The target is cytochrome c2 from Roseospirillum parvum.

Target sequence: MMVTATLIVGTLATVAPVSTSGALAQDAARGARLAAEHCARCHYLTPELGNSDIGPGLVGVTNRPPGSGAAGPGPANDSYPYGEDFKQAMALNPWQWTGQTLDAYIRDPTLFLRQRLGRKEARSKMTYKIPDPGDRADIIEFLRQLR

Starting antibody Fv, numbered sequentially along its heavy (H:) and light (L:) chains: VH: QVQLVQSGAEVKKPGSSVKVSCKASGGSFSSGVYGWVRQAPGQGLEWVGSVDASFGGTNYARKFQGRVTITADKSSNIAYMELTSLRFEDTAVYYCAREGRRRLPSGQTVPTYVMAVWGQGTTVTVSS VL: QSALTQPPSASGSPGQSVTISCTGTYNDVRYFIYVSWYQQHAGKVPKLMIFENSERPSGVPDRFSGSKSGNTASLTVSGLQAEDEADYYCSSLDFLTYRFVFGGGTKLTVL

Predicted starting complex, target first:
Amino acid sequence: MMVTATLIVGTLATVAPVSTSGALAQDAARGARLAAEHCARCHYLTPELGNSDIGPGLVGVTNRPPGSGAAGPGPANDSYPYGEDFKQAMALNPWQWTGQTLDAYIRDPTLFLRQRLGRKEARSKMTYKIPDPGDRADIIEFLRQLR
Amino acid sequence: QVQLVQSGAEVKKPGSSVKVSCKASGGSFSSGVYGWVRQAPGQGLEWVGSVDASFGGTNYARKFQGRVTITADKSSNIAYMELTSLRFEDTAVYYCAREGRRRLPSGQTVPTYVMAVWGQGTTVTVSS
Amino acid sequence: QSALTQPPSASGSPGQSVTISCTGTYNDVRYFIYVSWYQQHAGKVPKLMIFENSERPSGVPDRFSGSKSGNTASLTVSGLQAEDEADYYCSSLDFLTYRFVFGGGTKLTVL
């Protein structure tokens, strides 16, 4: 972390830039281990495998529309069979994958869909939750680098 | 109760290719992941590669990259392994195997990433 | 190097317990989460004995048990019987590359 102290003296206006650089708020190496532990059983993390019948692959997930599958060898990835409530949520209240939407989704995927649809009965096919915010931040940074 | 039946023994010359088949029965082929494991005479088990029959994704051991092609034919329920540019050290028994799944308490079925069901093996002999 | 290391042999007398170790290299241990064990009798196909470190498939006797601590997994065979004489292989998957690795195998002799 780089901190620039600026509250110094004088007749000139003091700019107080506090820059936070090099801070490890998100650790992709720790994120890789967490993704292996929490995501990899159901989500392929390699481009050669693409998608599974259990879950879409995560390679490139931060750079593609929600509701699409991973790019890779084999059949078309953009026809991956997401759950009906996921598809309805994208149709009615579309979003992009950002740090904030990924954080909300992996924290509680069903709650995320319920909020977007305004329906208490909505359900995600992904029932797994990642409750720790530090874990989510690290996983998301890993996913941003997973190309 | 999935069963895997492999094609018969092959004798091949160096520099040629072999294609081994693995016919699956007794389960859903298209939800299966099929791995290939070889064992040279007097040696241990060595993973060659796998194919996910659902969308055709593959993964190969580094040492076979560029020489192996593993495919799944959903219409016939057969997985194939083709190994090219054969060498004497490719002499081995080649097993196909289906990777396992388990049901979690939540009711969801997930992969176990193990070779749960094995074919009988196919002996490939490379000799001049 | 991404190898799983097993002792080449182990032995015990009938009724005793034998433990076979399986140790991963440092480069693999970070993603080496689940270990499985296979039994192979001479001339036979391998058989899955343990998965996910300690789980037994249906039909595997409970005298076969597995555990994992850090980089090392263990297969313990208690109440040794003559039919336990076989080769035993550990295996794991690197969850980042989805590449399987097998240990070199351990020949278990029942004395």

All structures and effects on binding described here are a model's predictions, plausible but not measured.

## H:V110I + L:R30G

H:Val110 in CDR-H3 lay against the target's Arg41 and Cys42 (target residues carry no prefix), while L:Arg30 in CDR-L1 only grazed Ala29 and Arg33. The calculation was indifferent to the pair of mutations, so the starting design remained the current lead. H:Ile110 retained the Arg41 contact but not Cys42, and L:Gly30 had no lasting partner. Neither lost contact seemed important.

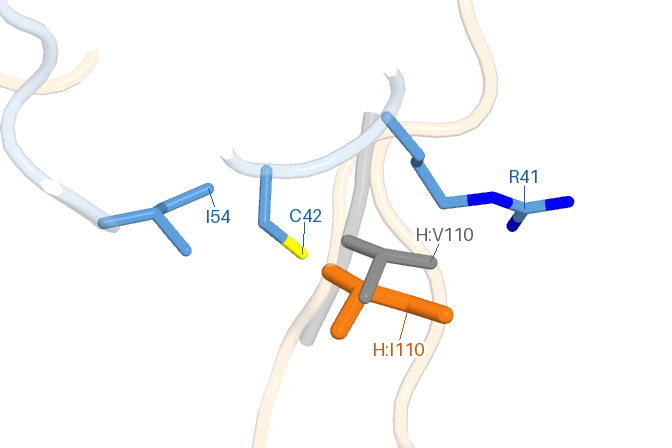
H:V110I near Arg41, Cys42 and Ile54, with the old side chain gray, the new one orange and target residues blue, as in every close-up. Throughout, dashed lines are the polar contacts of just the one model drawn; the text goes by what most predictions agree on, which may be fewer bonds.

## H:R101F + L:Y98F

H:Arg101 in CDR-H3 formed a salt bridge with Asp53 and touched Ile54. L:Tyr98 in CDR-L3 hydrogen-bonded to the backbone of Ala40 and His43 and rested against Ala40, Tyr44, Leu45, Thr46 and Leu49. The variant was strongly disfavored, and the model could not place it reliably. Phenylalanine can supply neither the charge nor the hydroxyl, and either loss could have been responsible.

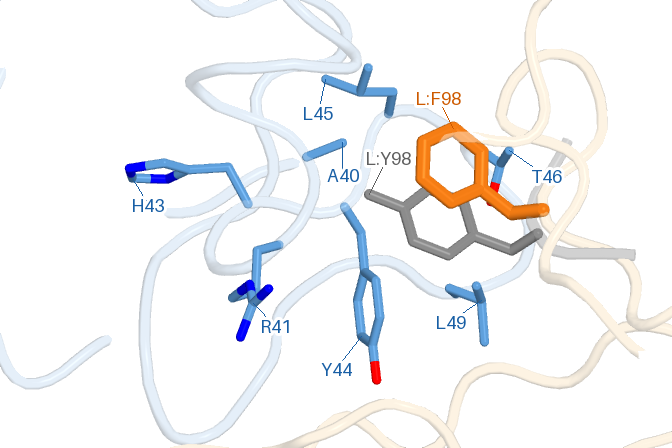
L:Y98F laid onto the earlier design's pose, near Ala40, His43, Tyr44 and Leu49.

## H:D52E

H:Asp52 in CDR-H2 sat against Tyr44 and hydrogen-bonded to it. This mutation alone was predicted to destabilize the complex severely, leaving the binding mode uncertain. Since the charge was unchanged, the likely problem was reach: an extra methylene would displace the carboxylate from a closely fitted site.

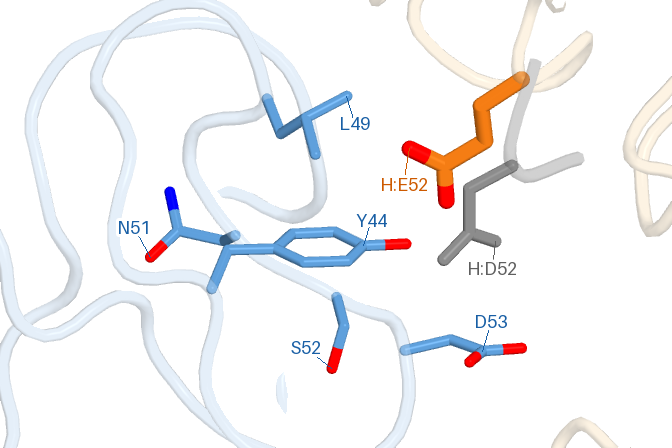
H:D52E with Tyr44, Leu49, Asn51, Ser52 and Asp53.

## H:V110Q + L:Y31L

H:Val110 contacted Arg41 and Cys42, whereas L:Tyr31 in CDR-L1 had no consistent target contact. Together the mutations were expected to hurt badly. No dependable binding geometry emerged. A polar glutamine may have suited the site less than valine, or L:Tyr31 may have supported its loop from within.

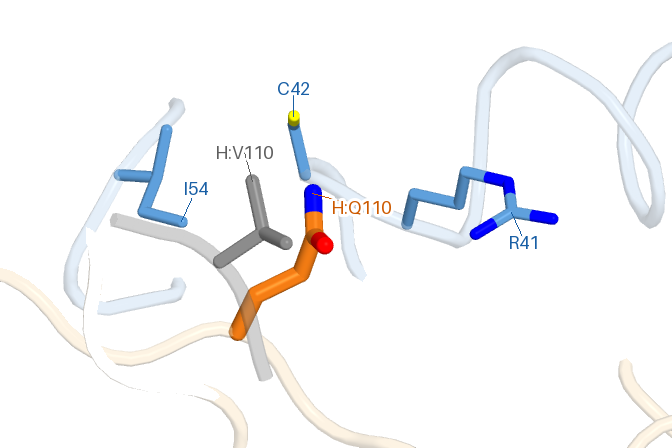
H:V110Q beside Arg41, Cys42 and Ile54.

## H:T58K + H:Y113F

H:Thr58 in CDR-H2 shared a backbone-to-backbone hydrogen bond with Glu48. H:Tyr113 in CDR-H3 leaned on Arg41 and hydrogen-bonded to its backbone. The calculation favored this variant, which became the current lead.

H:Lys58 kept the backbone bond, and H:Phe113 gave up its hydrogen bond but covered both Ala40 and Arg41. L:Val29 reached Arg33 and L:Leu96 reached Phe142, while L:Tyr98 lost its Ala40 contact and its bonds to Ala40 and His43. A nonpolar ring may have fitted this helix better, or lysine may have complemented the acidic Glu48, though no salt bridge appeared. Neither mutation was tested alone.

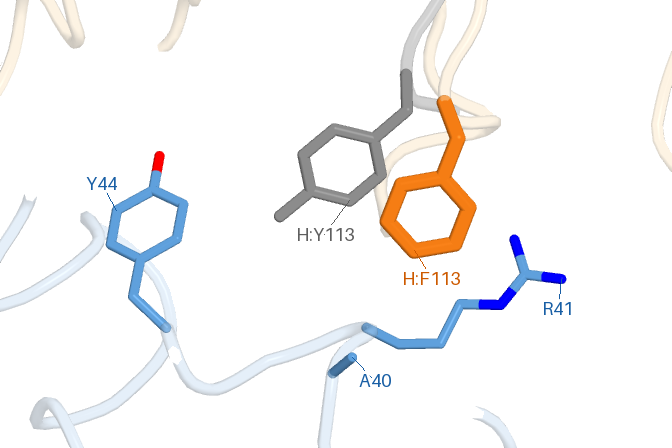
H:Y113F with Ala40, Arg41 and Tyr44.

## H:S106D + L:L96I

H:Ser106 in CDR-H3 brushed Thr127, and L:Leu96 in CDR-L3 contacted Leu45 and Phe142. Predicted stability was essentially unchanged, and the current lead stood. H:Asp106 gained a hydrogen bond to Thr127, while L:Ile96 kept only Phe142. The gain and loss may have cancelled, or both may have been minor.

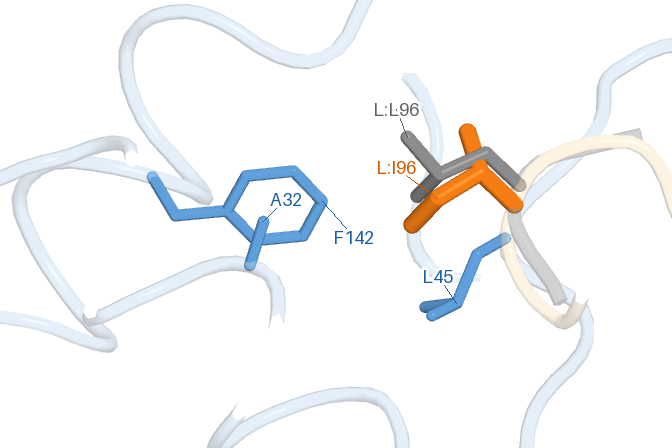
L:L96I among Ala32, Leu45 and Phe142.

## L:Y34K

L:Tyr34 in CDR-L1 rested against Arg41. Lysine was expected neither to help nor to hurt, and was not kept. It put a positive charge close to Arg41, and L:Ile33 lost contact with Glu37. The contacts did not explain why this cost so little.

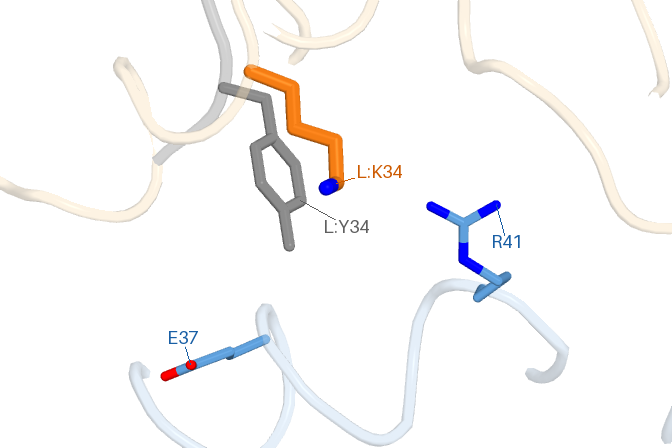
L:Y34K next to Glu37 and Arg41.

## H:F55S

H:Phe55 in CDR-H2 lay across Asn51, Ser52 and Tyr80. The calculation rated serine about equal, so phenylalanine stayed. H:Ser55 hydrogen-bonded to the backbone of Leu49 and Asn51, while L:Val29 left Arg33. Bonds to this loop's backbone apparently made up for the missing ring.

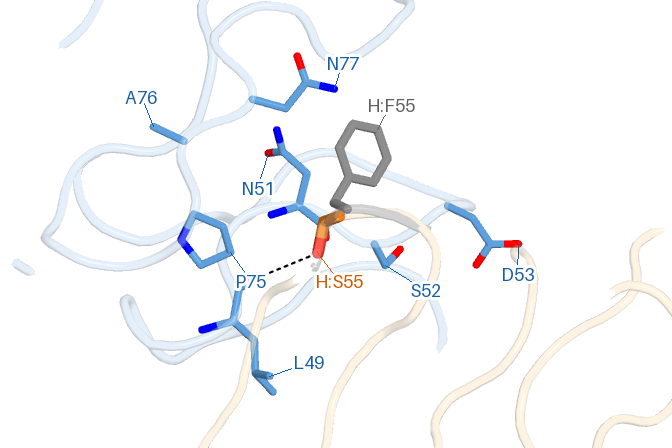
H:F55S with nearby residues including Leu49, Asn51 and Ser52.

## H:F55L + H:Q108R

H:Phe55 covered Asn51, Ser52 and Tyr80, and H:Gln108 in CDR-H3 lightly touched Cys42, Ile54, Lys125 and Thr127. A large destabilization was predicted, with no trustworthy placement of the antibody. Leucine offered neither a flat ring nor serine's hydroxyl, and arginine may have been crowded or repelled by Lys125. The two effects could not be separated.

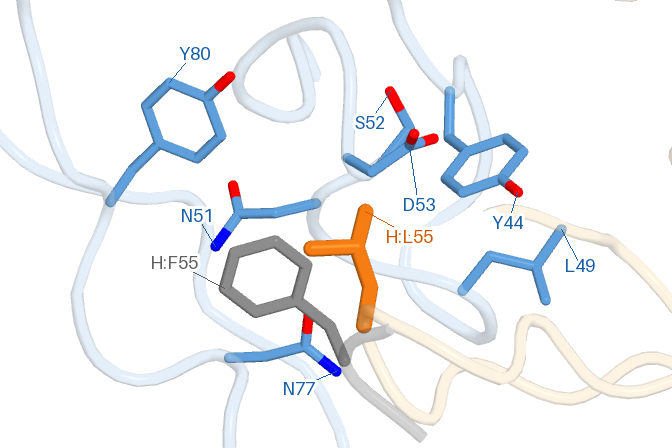
H:F55L laid onto the earlier design's pose, near Asn51, Ser52 and Tyr80.

## H:F55V + H:F113I

The two rings contacted separate patches: H:Phe55 met Asn51, Ser52 and Tyr80, and H:Phe113 met Ala40 and Arg41. Replacing both was heavily disfavored. H:Val55 touched Asn51 and Pro75, and H:Ile113 only Arg41. The H:Lys58 backbone bond to Glu48 and the L:Val29 contact with Arg33 also disappeared. Branched aliphatic side chains probably covered these surfaces less well, though either position could have dominated.

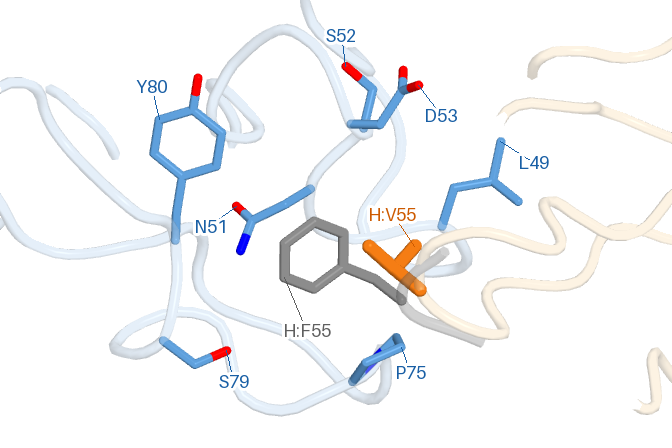
H:F55V with residues including Asn51, Ser52, Pro75 and Tyr80.

## H:S31N + H:F113D

H:Ser31 in CDR-H1 was at the edge of contact with Asp53, and H:Phe113 lay over Ala40 and Arg41. The variant was expected to hurt greatly, and its position on the target was unresolved. Despite the nearby positive charge, aspartate may have been a poor substitute for a ring covering nonpolar atoms. H:Asn31 could also have contributed.

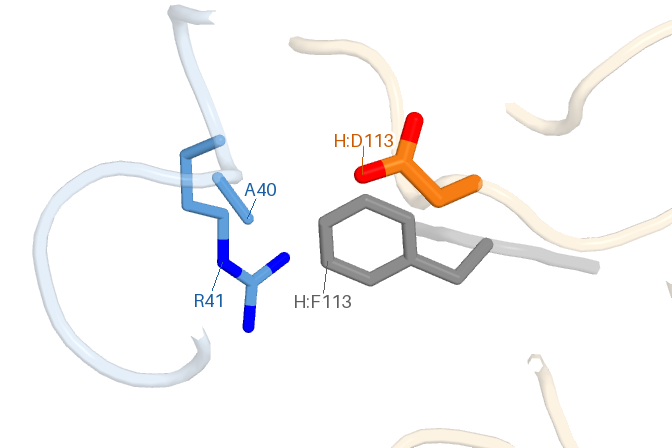
H:F113D laid onto the earlier design's pose, beside Ala40 and Arg41.

## H:F55S + L:Y98W

H:Phe55 contacted Asn51, Ser52 and Tyr80, while L:Tyr98 sat against Tyr44 and Leu49. This combination was disfavored by the calculation. L:Trp98 kept both contacts and added Ala40, but H:Ser55 merely skimmed Leu49, Asn51 and Pro75, and H:Lys58 lost its bond to Glu48. Because H:F55S alone had been neutral, suspicion fell on the tryptophan, whose bulk may have shifted CDR-H2 away from the target's backbone.

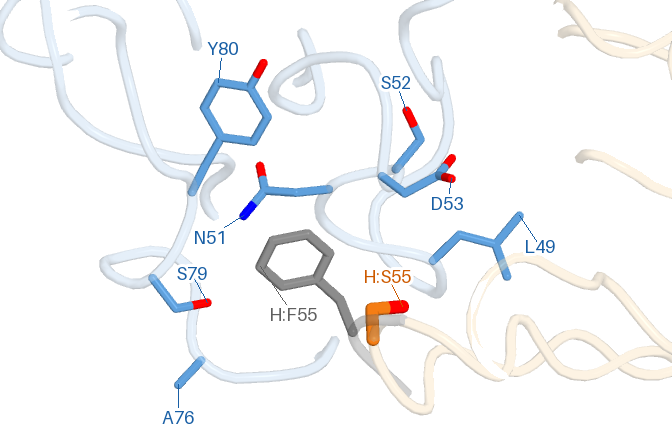
H:F55S with residues including Leu49, Asn51, Ser52 and Tyr80.

## H:P111K

H:Pro111 in CDR-H3 touched Arg41 and hydrogen-bonded to it through its own backbone. Lysine was predicted to stabilize the complex, and this variant became the current lead.

H:Lys111 preserved those interactions, added a backbone-to-backbone bond with Arg41, and both lay against Tyr44 and hydrogen-bonded to it. H:Gln108 settled onto Cys42 and bonded to the side chain and backbone of Thr127, while L:Ile33 lost Ala36. Replacing proline frees a backbone NH and relaxes the loop, which, along with lysine's reach, plausibly explained the gain.

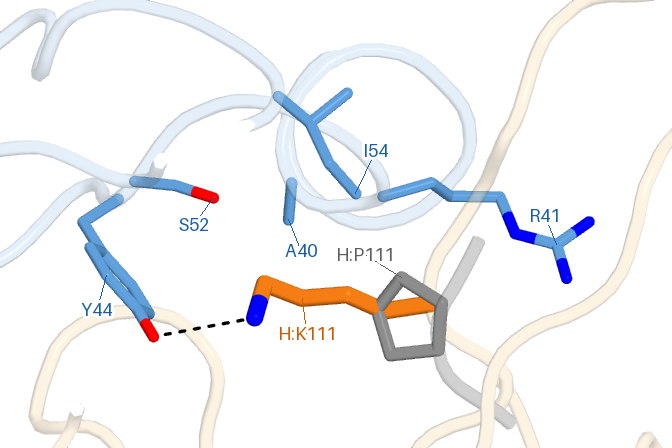
H:P111K with Ala40, Arg41, Tyr44, Ser52 and Ile54.

## H:V33W + H:V110L

H:Val33 in CDR-H1 only just reached Tyr44, and H:Val110 contacted Arg41. The larger pair made no real difference to the calculation and was not adopted. H:Trp33 pressed against Tyr44, H:Leu110 retained Arg41, and Thr46 gained a contact with L:Tyr98 and a hydrogen bond from the L:Phe95 backbone. Why these additions brought no benefit was unclear.

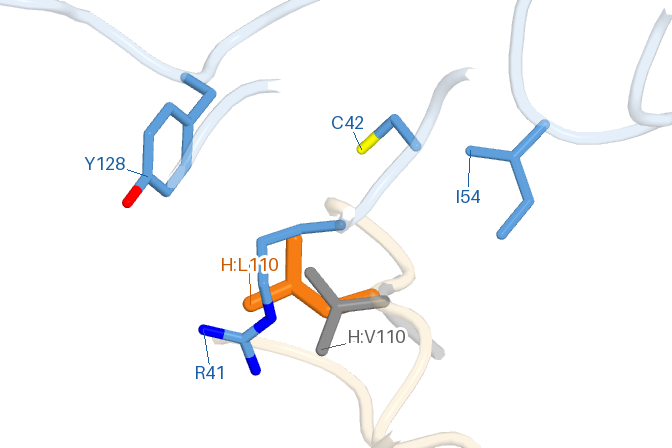
H:V110L near Arg41, Cys42, Ile54 and Tyr128.

## H:G57W

H:Gly57 in CDR-H2 had faint contacts with Glu48, Leu49 and Pro73. Tryptophan left the predicted stability about level, and the current lead was retained. H:Trp57 lay against Tyr44 and Leu49 and hydrogen-bonded to Tyr44, while H:Phe55 reached Asp53 and L:Ile33 regained Ala36. There was evidently room for a ring, but losing glycine's backbone freedom may have offset the gain.

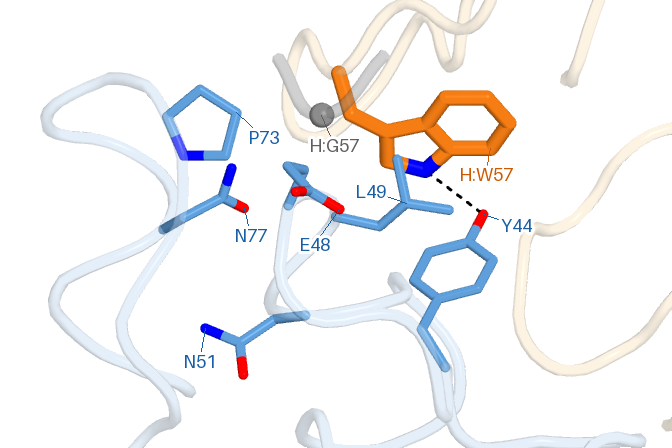
H:G57W with residues including Tyr44, Glu48, Leu49 and Pro73.

## L:I33T

L:Ile33 in CDR-L1 contacted Glu37. The calculation showed no clear preference for threonine, so isoleucine remained. L:Thr33 touched both Ala36 and Glu37, suggesting that a smaller, more polar branched residue served equally well against this helix.

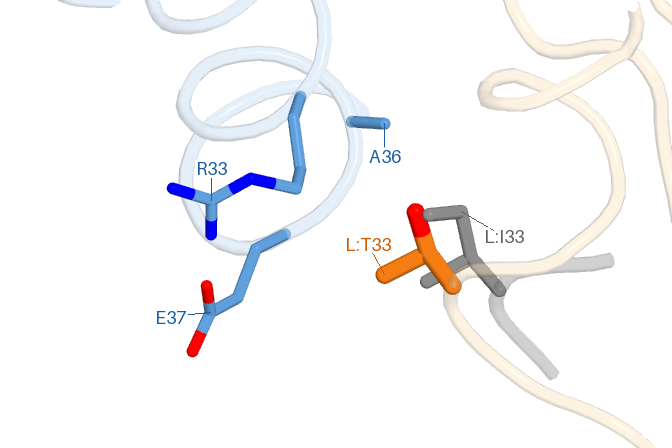
L:I33T beside Arg33, Ala36 and Glu37.

## H:K58V + L:F95G

By this stage H:Lys58 only grazed Glu48 and Leu49, while L:Phe95 in CDR-L3 lay against Ala36 and Ala40. The mutations were expected to help, and both entered the current lead.

H:Val58 remained marginal, and L:Gly95 made only light contact with Ala36, Ala40 and Leu45. The gains came elsewhere: H:Asn59 met Leu49, H:Lys111 met Ile54 and L:Ile33 met Ala36, although L:Leu96 lost Leu45. Removing the ring may have let neighboring loops settle closer, but valine's contribution could not be separated.

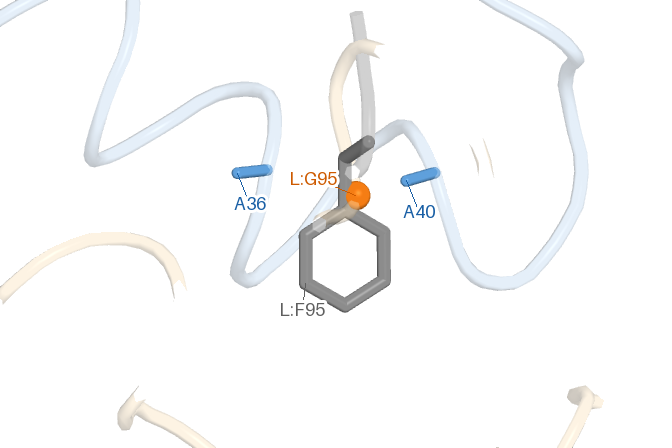
L:F95G opposite Ala36 and Ala40.

## What the target wants from a binder

The best design carried H:T58V + H:P111K + H:Y113F + L:F95G. The calculation strongly favored it over the start and modelled its interface with confidence.

Final sequence: VH: QVQLVQSGAEVKKPGSSVKVSCKASGGSFSSGVYGWVRQAPGQGLEWVGSVDASFGGVNYARKFQGRVTITADKSSNIAYMELTSLRFEDTAVYYCAREGRRRLPSGQTVKTFVMAVWGQGTTVTVSS VL: QSALTQPPSASGSPGQSVTISCTGTYNDVRYFIYVSWYQQHAGKVPKLMIFENSERPSGVPDRFSGSKSGNTASLTVSGLQAEDEADYYCSSLDGLTYRFVFGGGTKLTVL

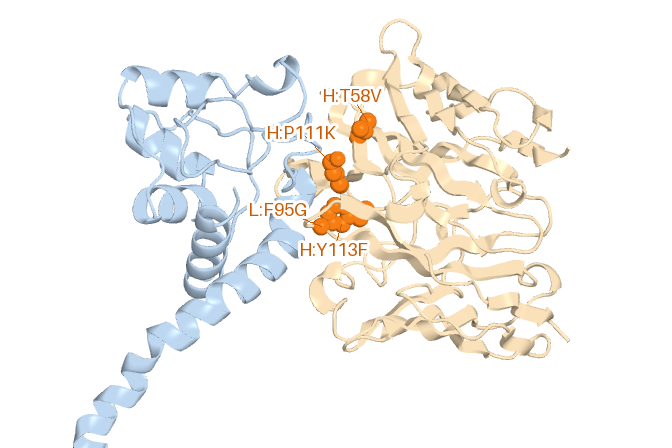
The final complex, with the target pale blue, the binder pale orange and side chains that differ from the start as orange spheres.

The predictions favored an interface centered on the target's Arg41 and Tyr44. Arg41 was surrounded by H:Val110, H:Lys111, H:Phe113 and L:Tyr34, and formed a salt bridge with L:Glu52. Tyr44 was held by H:Asp52, H:Lys111 and L:Tyr98. The clearest single-mutation preferences were a short acid at H:52 and lysine over proline at H:111.

The favored designs also had an aromatic ring at H:113 and an aliphatic residue at H:110, where valine, isoleucine and leucine all appeared acceptable. H:55 accommodated either a ring or a serine able to bond to the target's backbone. Farther out, H:Arg101 paired with Asp53, H:Gln108 bonded to Thr127 and Tyr128, and L:Leu96 covered Ala32, Ala36 and Phe142. L:33 and L:34 tolerated change, and L:95 needed no ring, at least alongside H:Val58.

The calculations argued most directly against glutamate at H:52. They also cautioned against leucine or valine at H:55, isoleucine or aspartate at H:113, glutamine at H:110, arginine at H:108, and replacing H:Arg101 or L:Tyr98, although all of these were judged only in pairs. Adding tryptophan around Tyr44 created contacts without improving predicted binding.